# A nanobody on the arginine-studded face of a sigma factor domain

How do you hold a surface that is greasy and positively charged at once? The target is an RNA polymerase sigma factor 70 region 4 type 2 domain-containing protein from a Planctomycetota bacterium. Along one of its helices, arginines R20, R24 and R30 sit among the nonpolar V23, F27 and A28. Nearby helices add F50, L80, H81, V84 and the acidic D85. A binder must cover the greasy patches and still give the charges suitable company.

Target sequence: MLGSPILDHTAARTPSLDLRRGVRRDFAERLVERAKHLPEPDRYLIEGVFRDGRSIAELSAMWGEHPERGRSPKALRRRLHRLVDRLNSPRYLFVAEYRDRWAPTRRRVATACVLHGMSLREAAEALGTSLHTVRRHFDAVSEIVEAMRGGVVS

The binder is a nanobody, numbered sequentially along the chain shown. Its first version is the reference, the design each new one is compared with until a better one replaces it.

Starting nanobody: QVQLQESGGGLVQAGGSLRLSCAASGRTSWIIAMGWYRQAPGKERELVATISSGGSTNYADSVRGRFTIARDNAKNTVYLQMNSLNPEDTAVYYCNAALGLPDLRILKDYWGQGTQVTVSS

Predicted complex (target, then binder):
Amino acid sequence: MLGSPILDHTAARTPSLDLRRGVRRDFAERLVERAKHLPEPDRYLIEGVFRDGRSIAELSAMWGEHPERGRSPKALRRRLHRLVDRLNSPRYLFVAEYRDRWAPTRRRVATACVLHGMSLREAAEALGTSLHTVRRHFDAVSEIVEAMRGGVVS
Amino acid sequence: QVQLQESGGGLVQAGGSLRLSCAASGRTSWIIAMGWYRQAPGKERELVATISSGGSTNYADSVRGRFTIARDNAKNTVYLQMNSLNPEDTAVYYCNAALGLPDLRILKDYWGQGTQVTVSS
């Protein structure tokens, strides 16, 4: 409305507005489906916003000082942005689909670093392995993802 | 923020074809739909075609069957294949990206600078 003077008088009554409601729903449903691979606190944030239609302020108030989910509205908003970026990234989608085809160590590294968003150091600690091992597998996964995106397999 | 780079416009004879491209860069993860709008001189900007992030398409009645919108997810690029062009298709074509903010009830539109399509008789 403000800042869109040419289009404002048509936005509420045009077919494009009605189509956008269906597009919004599809986007939200896709994020919720992809969120199945996130750790529980992050999954709840995605579901709260995109499935349940709650605002960040509502979620912040509902969760209060919950040890894993409780965050200020600003922190939740920042986290939400990072999660949406992750859920829509090619790397996330590829790992979610193909990780079960990898040996256990690579699968665990990819899950921790790509799906759960851990740093390499956090993943090494959580998995009980060296930073060198985590980095090696993470780099290998990254190379596979880039090769599949480029359409070149070598 | 999202930047949209359009290409592919130009002059073509009636009955001919053109393919428009629009590459999106920046915070593309929040794009819920991309599409093409057009504005002929003296007329309001009108929807031509949209494609959602999930691949669903929609077309204006005046272009259905002649135009095809497609998306290349790897390149964050949307294409409009325009076949069987006629002089009434002459317009400036604008790429649009609609972004969902954290609250999907608030959408933000980004627009390209426009590319001229001229169909001569």

In this first model, CDR1 places I32 against V23, R24 and F27, and W30 against F50, L80, H81 and V84. In CDR3, L104 covers F27, A28 and F50, while D109 forms a salt bridge with R20. Nobody has measured binding here: structures and effects alike are computed by a structure prediction model.

## N58->I/L107->W

What if two contacts near the target's R20 end become greasier, with N58->I in CDR2 and L107->W in CDR3? The modelled interface deteriorates, and the reference stays. N58 rests on L19 and L107 on R20 and R24, but the new model settles on no reliable placement for either replacement. Perhaps tryptophan is too bulky for leucine's place, though the paired substitutions can't be judged separately.

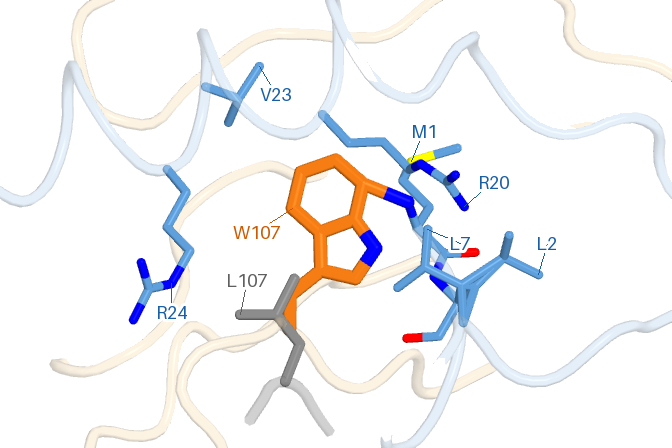
L107->W in close-up, old side chain gray and new one orange, with target residues M1, L2, L7, R20, V23 and R24 in blue. Only one of the repeated predictions is pictured each time, with dashes for its possible hydrogen bonds; the text counts only contacts that most of the models share.

## R27->T/I32->W

Can CDR1 trade a long charged side chain for a short polar one, R27->T, while I32->W adds an aromatic ring? The modelled interface deteriorates badly, so neither substitution is kept. In the reference, R27 hydrogen-bonds to H81 and I32 nestles among V23, R24 and F27. Threonine is probably too short to replace arginine's reach, but the model gives no dependable new contacts, and the blame can't be divided.

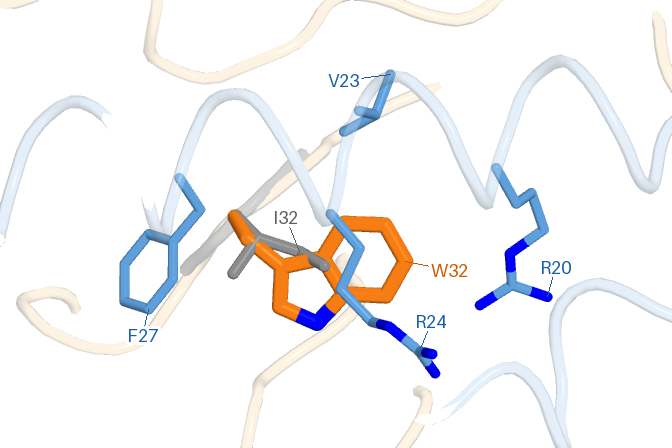
I32->W in close-up, with target residues R20, V23, R24 and F27.

## S53->P

Does a stiffer CDR2 help? S53->P tests it at a residue that only grazes F27. The interface is predicted to deteriorate, and the serine remains. Proline restricts the backbone, which may disturb the loop's fit. That is an inference, since the new loop has no trustworthy position in the model.

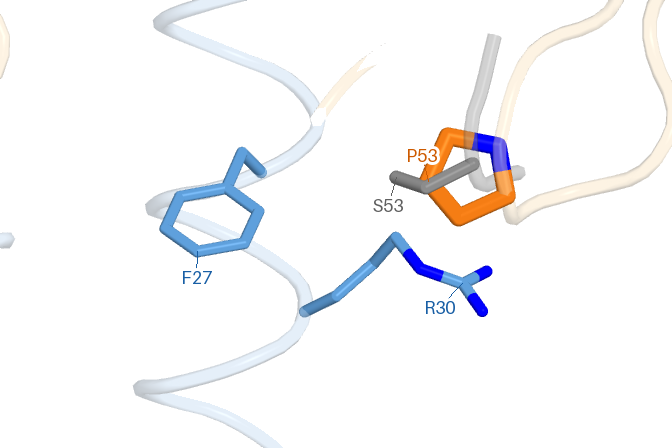
S53->P in close-up, with target residues F27 and R30.

## D109->E

D109 pairs with R20 of the target. Would the same charge on a longer side chain, D109->E, do as well? The modelled interface neither improves nor deteriorates noticeably, and the reference is retained. Yet the binder shifts, and E109 holds no lasting contact with the target. Glutamate keeps the negative charge, which may be part of the answer, but the contacts alone don't explain why losing the salt bridge costs so little.

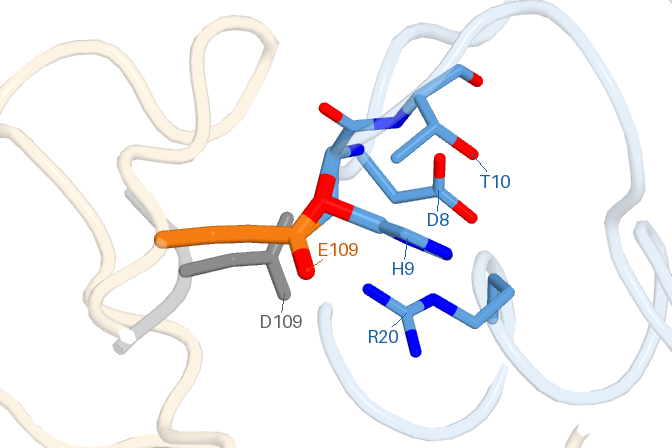
D109->E in close-up, with target residues D8, H9, T10 and R20.

## R105->F/L107->F

Could two aromatic rings in CDR3 grip this helix better? R105->F replaces a residue that lightly meets R24, and L107->F one that lies against R20 and R24. In the model the interface deteriorates, and both substitutions are dropped. Phenylalanine is larger and more rigid than leucine, a possible difficulty at 107, but with two changes and no reliable pose, neither can be singled out.

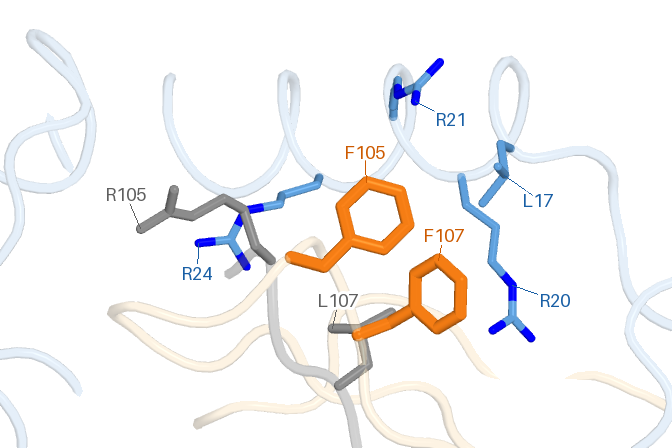
L107->F and R105->F in close-up, with target residues L17, R20, R21 and R24.

## A33->K

A33 is a small CDR1 residue just within reach of V23. What happens if it becomes long and charged, A33->K? The modelled interface deteriorates, and alanine stays. Valine offers a charge no partner, so lysine is probably poorly matched here. The model doesn't place it confidently enough to show where it goes.

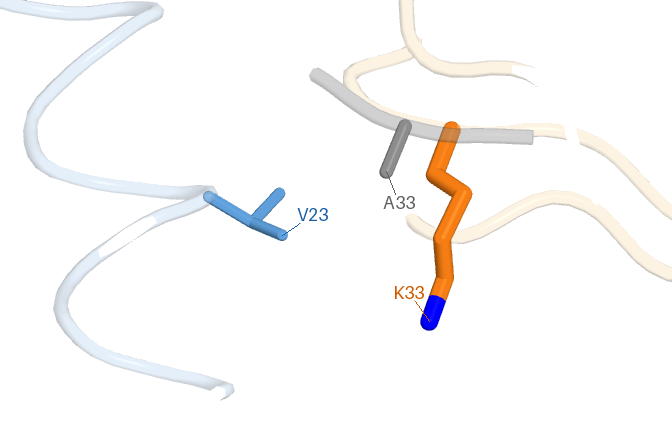
A33->K in close-up, with target residue V23.

## I32->M

Return to I32, seated among V23, R24 and F27. What if its branched side chain becomes a straight, flexible one, I32->M? This time the modelled interface improves, and the design becomes the new reference. M32 keeps R24 and F27 but gives up V23, which A33 and L107 now cover as the binder shifts. Y37 also meets P15, while S52 leaves V23. Methionine's flexibility may allow this rearrangement while keeping the site nonpolar.

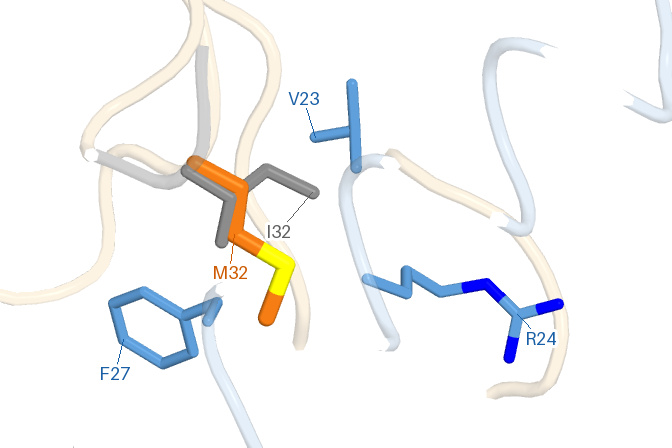
I32->M in close-up, with target residues V23, R24 and F27.

## S29->F/S53->R

In the new reference, S29 hydrogen-bonds to D85 and its backbone to N88, while S53 hydrogen-bonds to R30. Can larger side chains, S29->F and S53->R, take over? The interface deteriorates sharply in the prediction, and both serines stay. Phenylalanine cannot replace the serine side chain's hydrogen bond, and arginine would bring a positive charge towards R30. Which matters more? This pair alone cannot say.

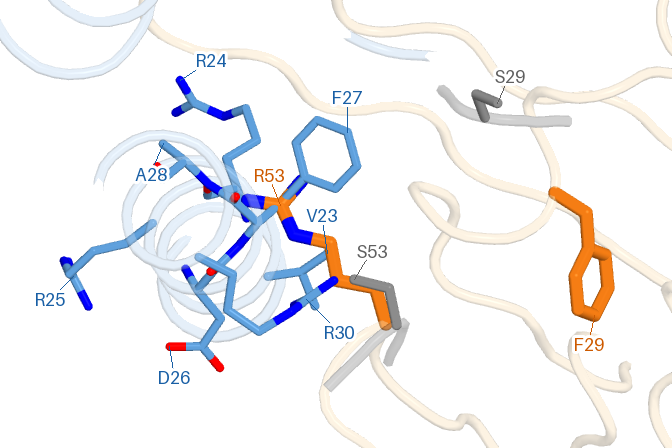
S29->F and S53->R in close-up, laid onto the earlier design's pose, with target residues V23, R24, R25, D26, F27, A28 and R30.

## S53->R

So what does S53->R do by itself? It is enough for a severe predicted deterioration, and the reference does not change. S53 hydrogen-bonds to the target's R30, whereas R53 finds no dependable position. Repulsion between two positive charges is a reasonable inference. S29->F may or may not add harm of its own.

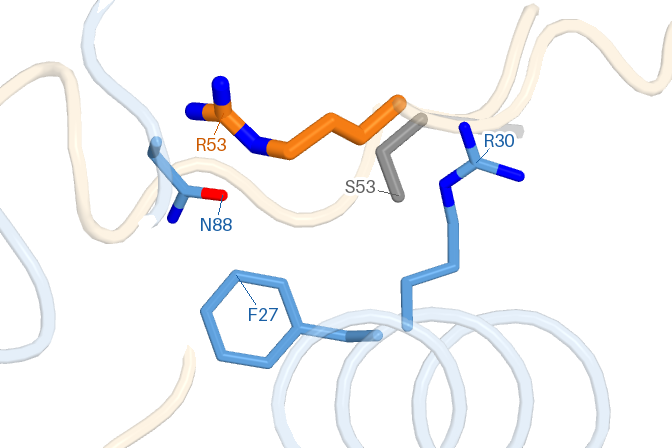
S53->R in close-up, with target residues F27, R30 and N88.

## L107->R

L107 now touches R20, V23 and R24. Can a positive side chain, L107->R, live there? The modelled interface deteriorates greatly, so leucine is kept. The binder moves, R107 merely skims T14, S16 and L17, and D109 loses its salt bridge with R20. Like charges probably push the new arginine away from R20 and R24.

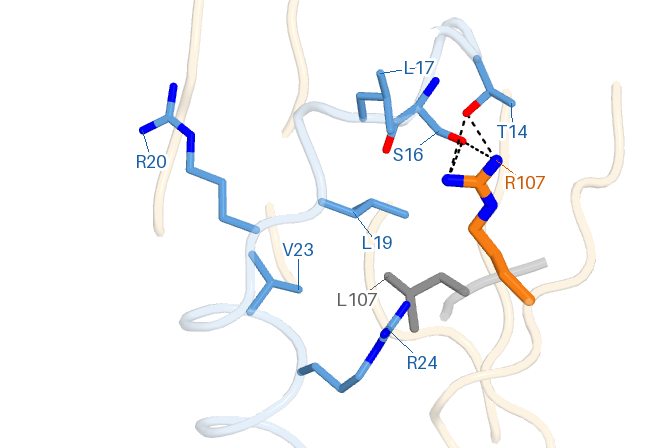
L107->R in close-up, with target residues T14, S16, L17, L19, R20, V23 and R24.

## M32->I/P102->E

What if isoleucine returns, M32->I, while CDR3 gains an acid, P102->E? The modelled interface improves again, and this design becomes the reference. I32 regains V23 alongside R24 and F27, and S52 meets V23 once more. The framework residue E44 now hydrogen-bonds to H9. But P102 had only light contact with V49 and L80, and E102 has no steady contact at all, so the contacts don't show how it might help. A negative charge may suit this arginine-rich surface in a general way.

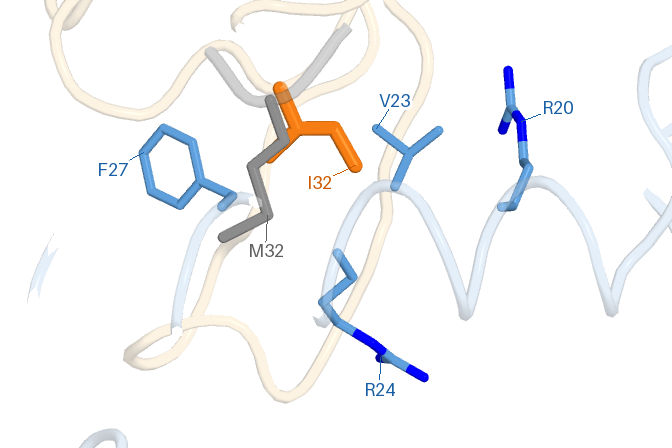
M32->I in close-up, with target residues R20, V23, R24 and F27.

## G54->R

G54 in CDR2 sits close to R30, with the acidic D26 and E29 nearby. Could G54->R exploit those acids? It does reach them, yet the interface is predicted to deteriorate severely, and glycine stays. R54 forms a salt bridge with E29 and lies against D26, but S53 loses its hydrogen bond to R30 and E44 its contacts with H9. Making room for a large side chain where there was none may cost more than the new pairing returns.

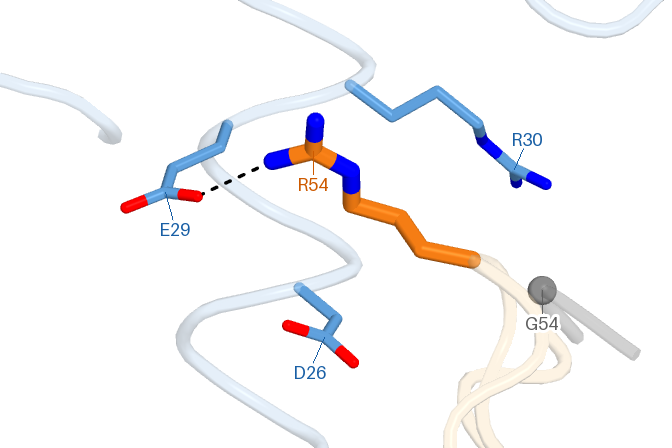
G54->R in close-up, with target residues D26, E29 and R30.

## S29->Y/G54->S

Would a gentler change at 54, G54->S, work beside a larger ring at 29, S29->Y? The modelled interface again deteriorates by a wide margin, and the reference holds. Y29 spreads over D85, N88, S89 and P90 and keeps its backbone hydrogen bond to N88, but the side-chain hydrogen bond to D85 is gone. W30 gains one to D85, while S54 stays as marginal as G54. The extra contacts make this result hard to explain, and the two substitutions remain entangled.

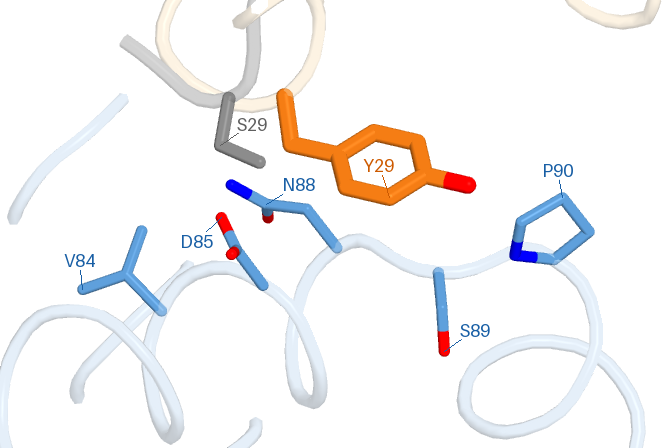
S29->Y in close-up, with target residues V84, D85, N88, S89 and P90.

## L104->F

L104 lies against R24, F27, A28 and F50, and its backbone hydrogen-bonds to R24. Does an aromatic ring, L104->F, fit there? The modelled interface stays about level, so leucine is kept. F104 touches the same four residues, though the backbone hydrogen bond disappears. E44 also loses H9, while R27, S29 and W30 gain contacts with H81, V84 and L80 respectively. Both side chains are nonpolar, which probably suits this site.

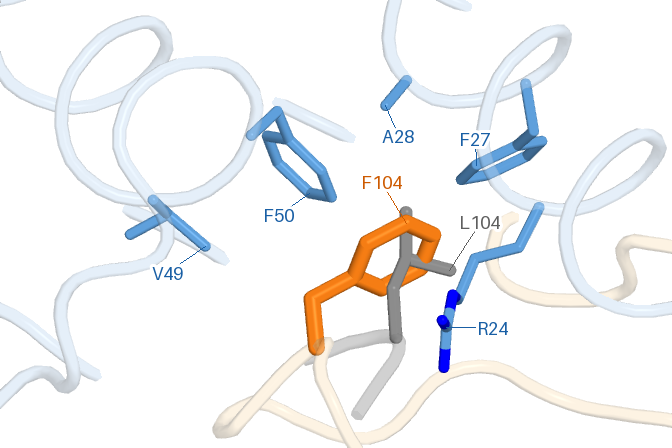
L104->F in close-up, with target residues R24, F27, A28, V49 and F50.

## W30->F/S52->T

How much of W30's bulk is needed? W30->F trims it, while S52->T adds a methyl group in CDR2. The interface deteriorates heavily in the model, and both originals remain. F30 keeps H81 and V84 but loses F50, whereas T52 still touches V23. The smaller ring's shorter reach is a plausible cause, though the pair was never separated.

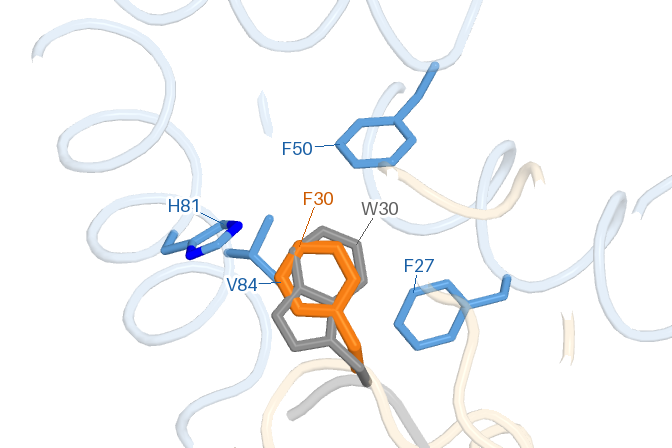
W30->F in close-up, with target residues F27, F50, H81 and V84.

## A98->P/L104->M

Finally, can methionine serve at 104, L104->M, if A98->P stiffens the base of CDR3? The modelled interface deteriorates drastically, and neither is adopted. A98 only brushes R20, and L104 makes the contacts described above, but the new model gives no reliable picture of either replacement. Proline's restriction of the backbone may disturb the loop, though methionine's share is unknown.

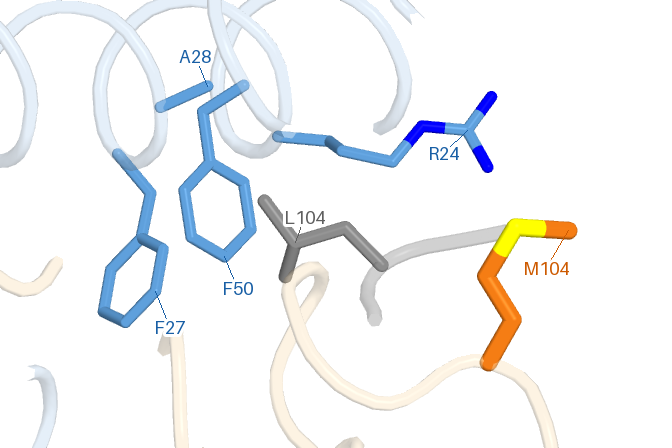
L104->M in close-up, laid onto the earlier design's pose, with target residues R24, F27, A28 and F50.

## The best design

Which design stands at the end? It is the one that brought I32 back and introduced E102. Since position 32 has returned to its original residue, P102->E is the only difference from the starting nanobody, and with it the modelled interface improves greatly over the start. The predicted pose is only moderately confident.

Final nanobody: QVQLQESGGGLVQAGGSLRLSCAASGRTSWIIAMGWYRQAPGKERELVATISSGGSTNYADSVRGRFTIARDNAKNTVYLQMNSLNPEDTAVYYCNAALGLEDLRILKDYWGQGTQVTVSS

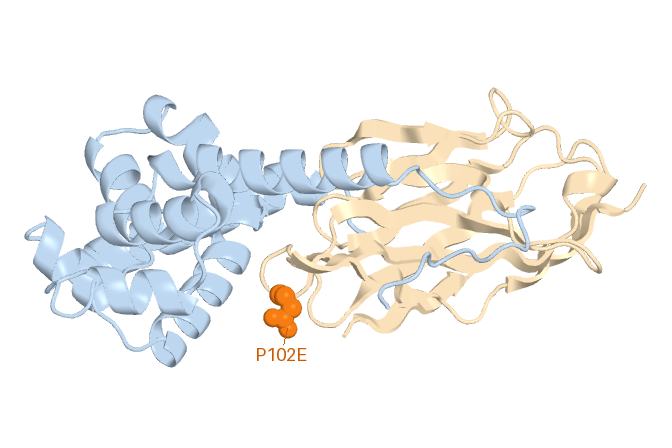
The whole final complex, target pale blue and binder pale orange, with side chains that differ from the start as orange spheres.

## What this target wants from a binder

What do the predictions favor? First, nonpolar side chains of moderate size over V23, R24 and F27. At 32, isoleucine and methionine both serve, though methionine was never tried alongside E102. At 104, leucine and phenylalanine do equally well. At 107, leucine outlasts arginine, which fails alone, and two aromatic rings, which were tried only in company.

Second, a broad aromatic at 30, reaching F50, H81 and V84; the case against phenylalanine there is clouded by its partner. Third, small residues where the loops pass close: alanine at 33, serine at 53, and probably serine at 29 and glycine at 54.

Fourth, negative charge on the binder. D109 pairs with R20, glutamate is tolerated there, and E102 brings a large predicted gain without a visible contact. E44 can meet H9, but losing that contact in the L104->F design costs nothing noticeable, so it looks helpful rather than essential.

What should be avoided? Added positive charge at 53 or 107, close to the target's arginines, and arginine at 54, even though it finds an acidic partner. Proline at 53 also looks unfavorable; at 98 the doubt remains, because it was never tested alone.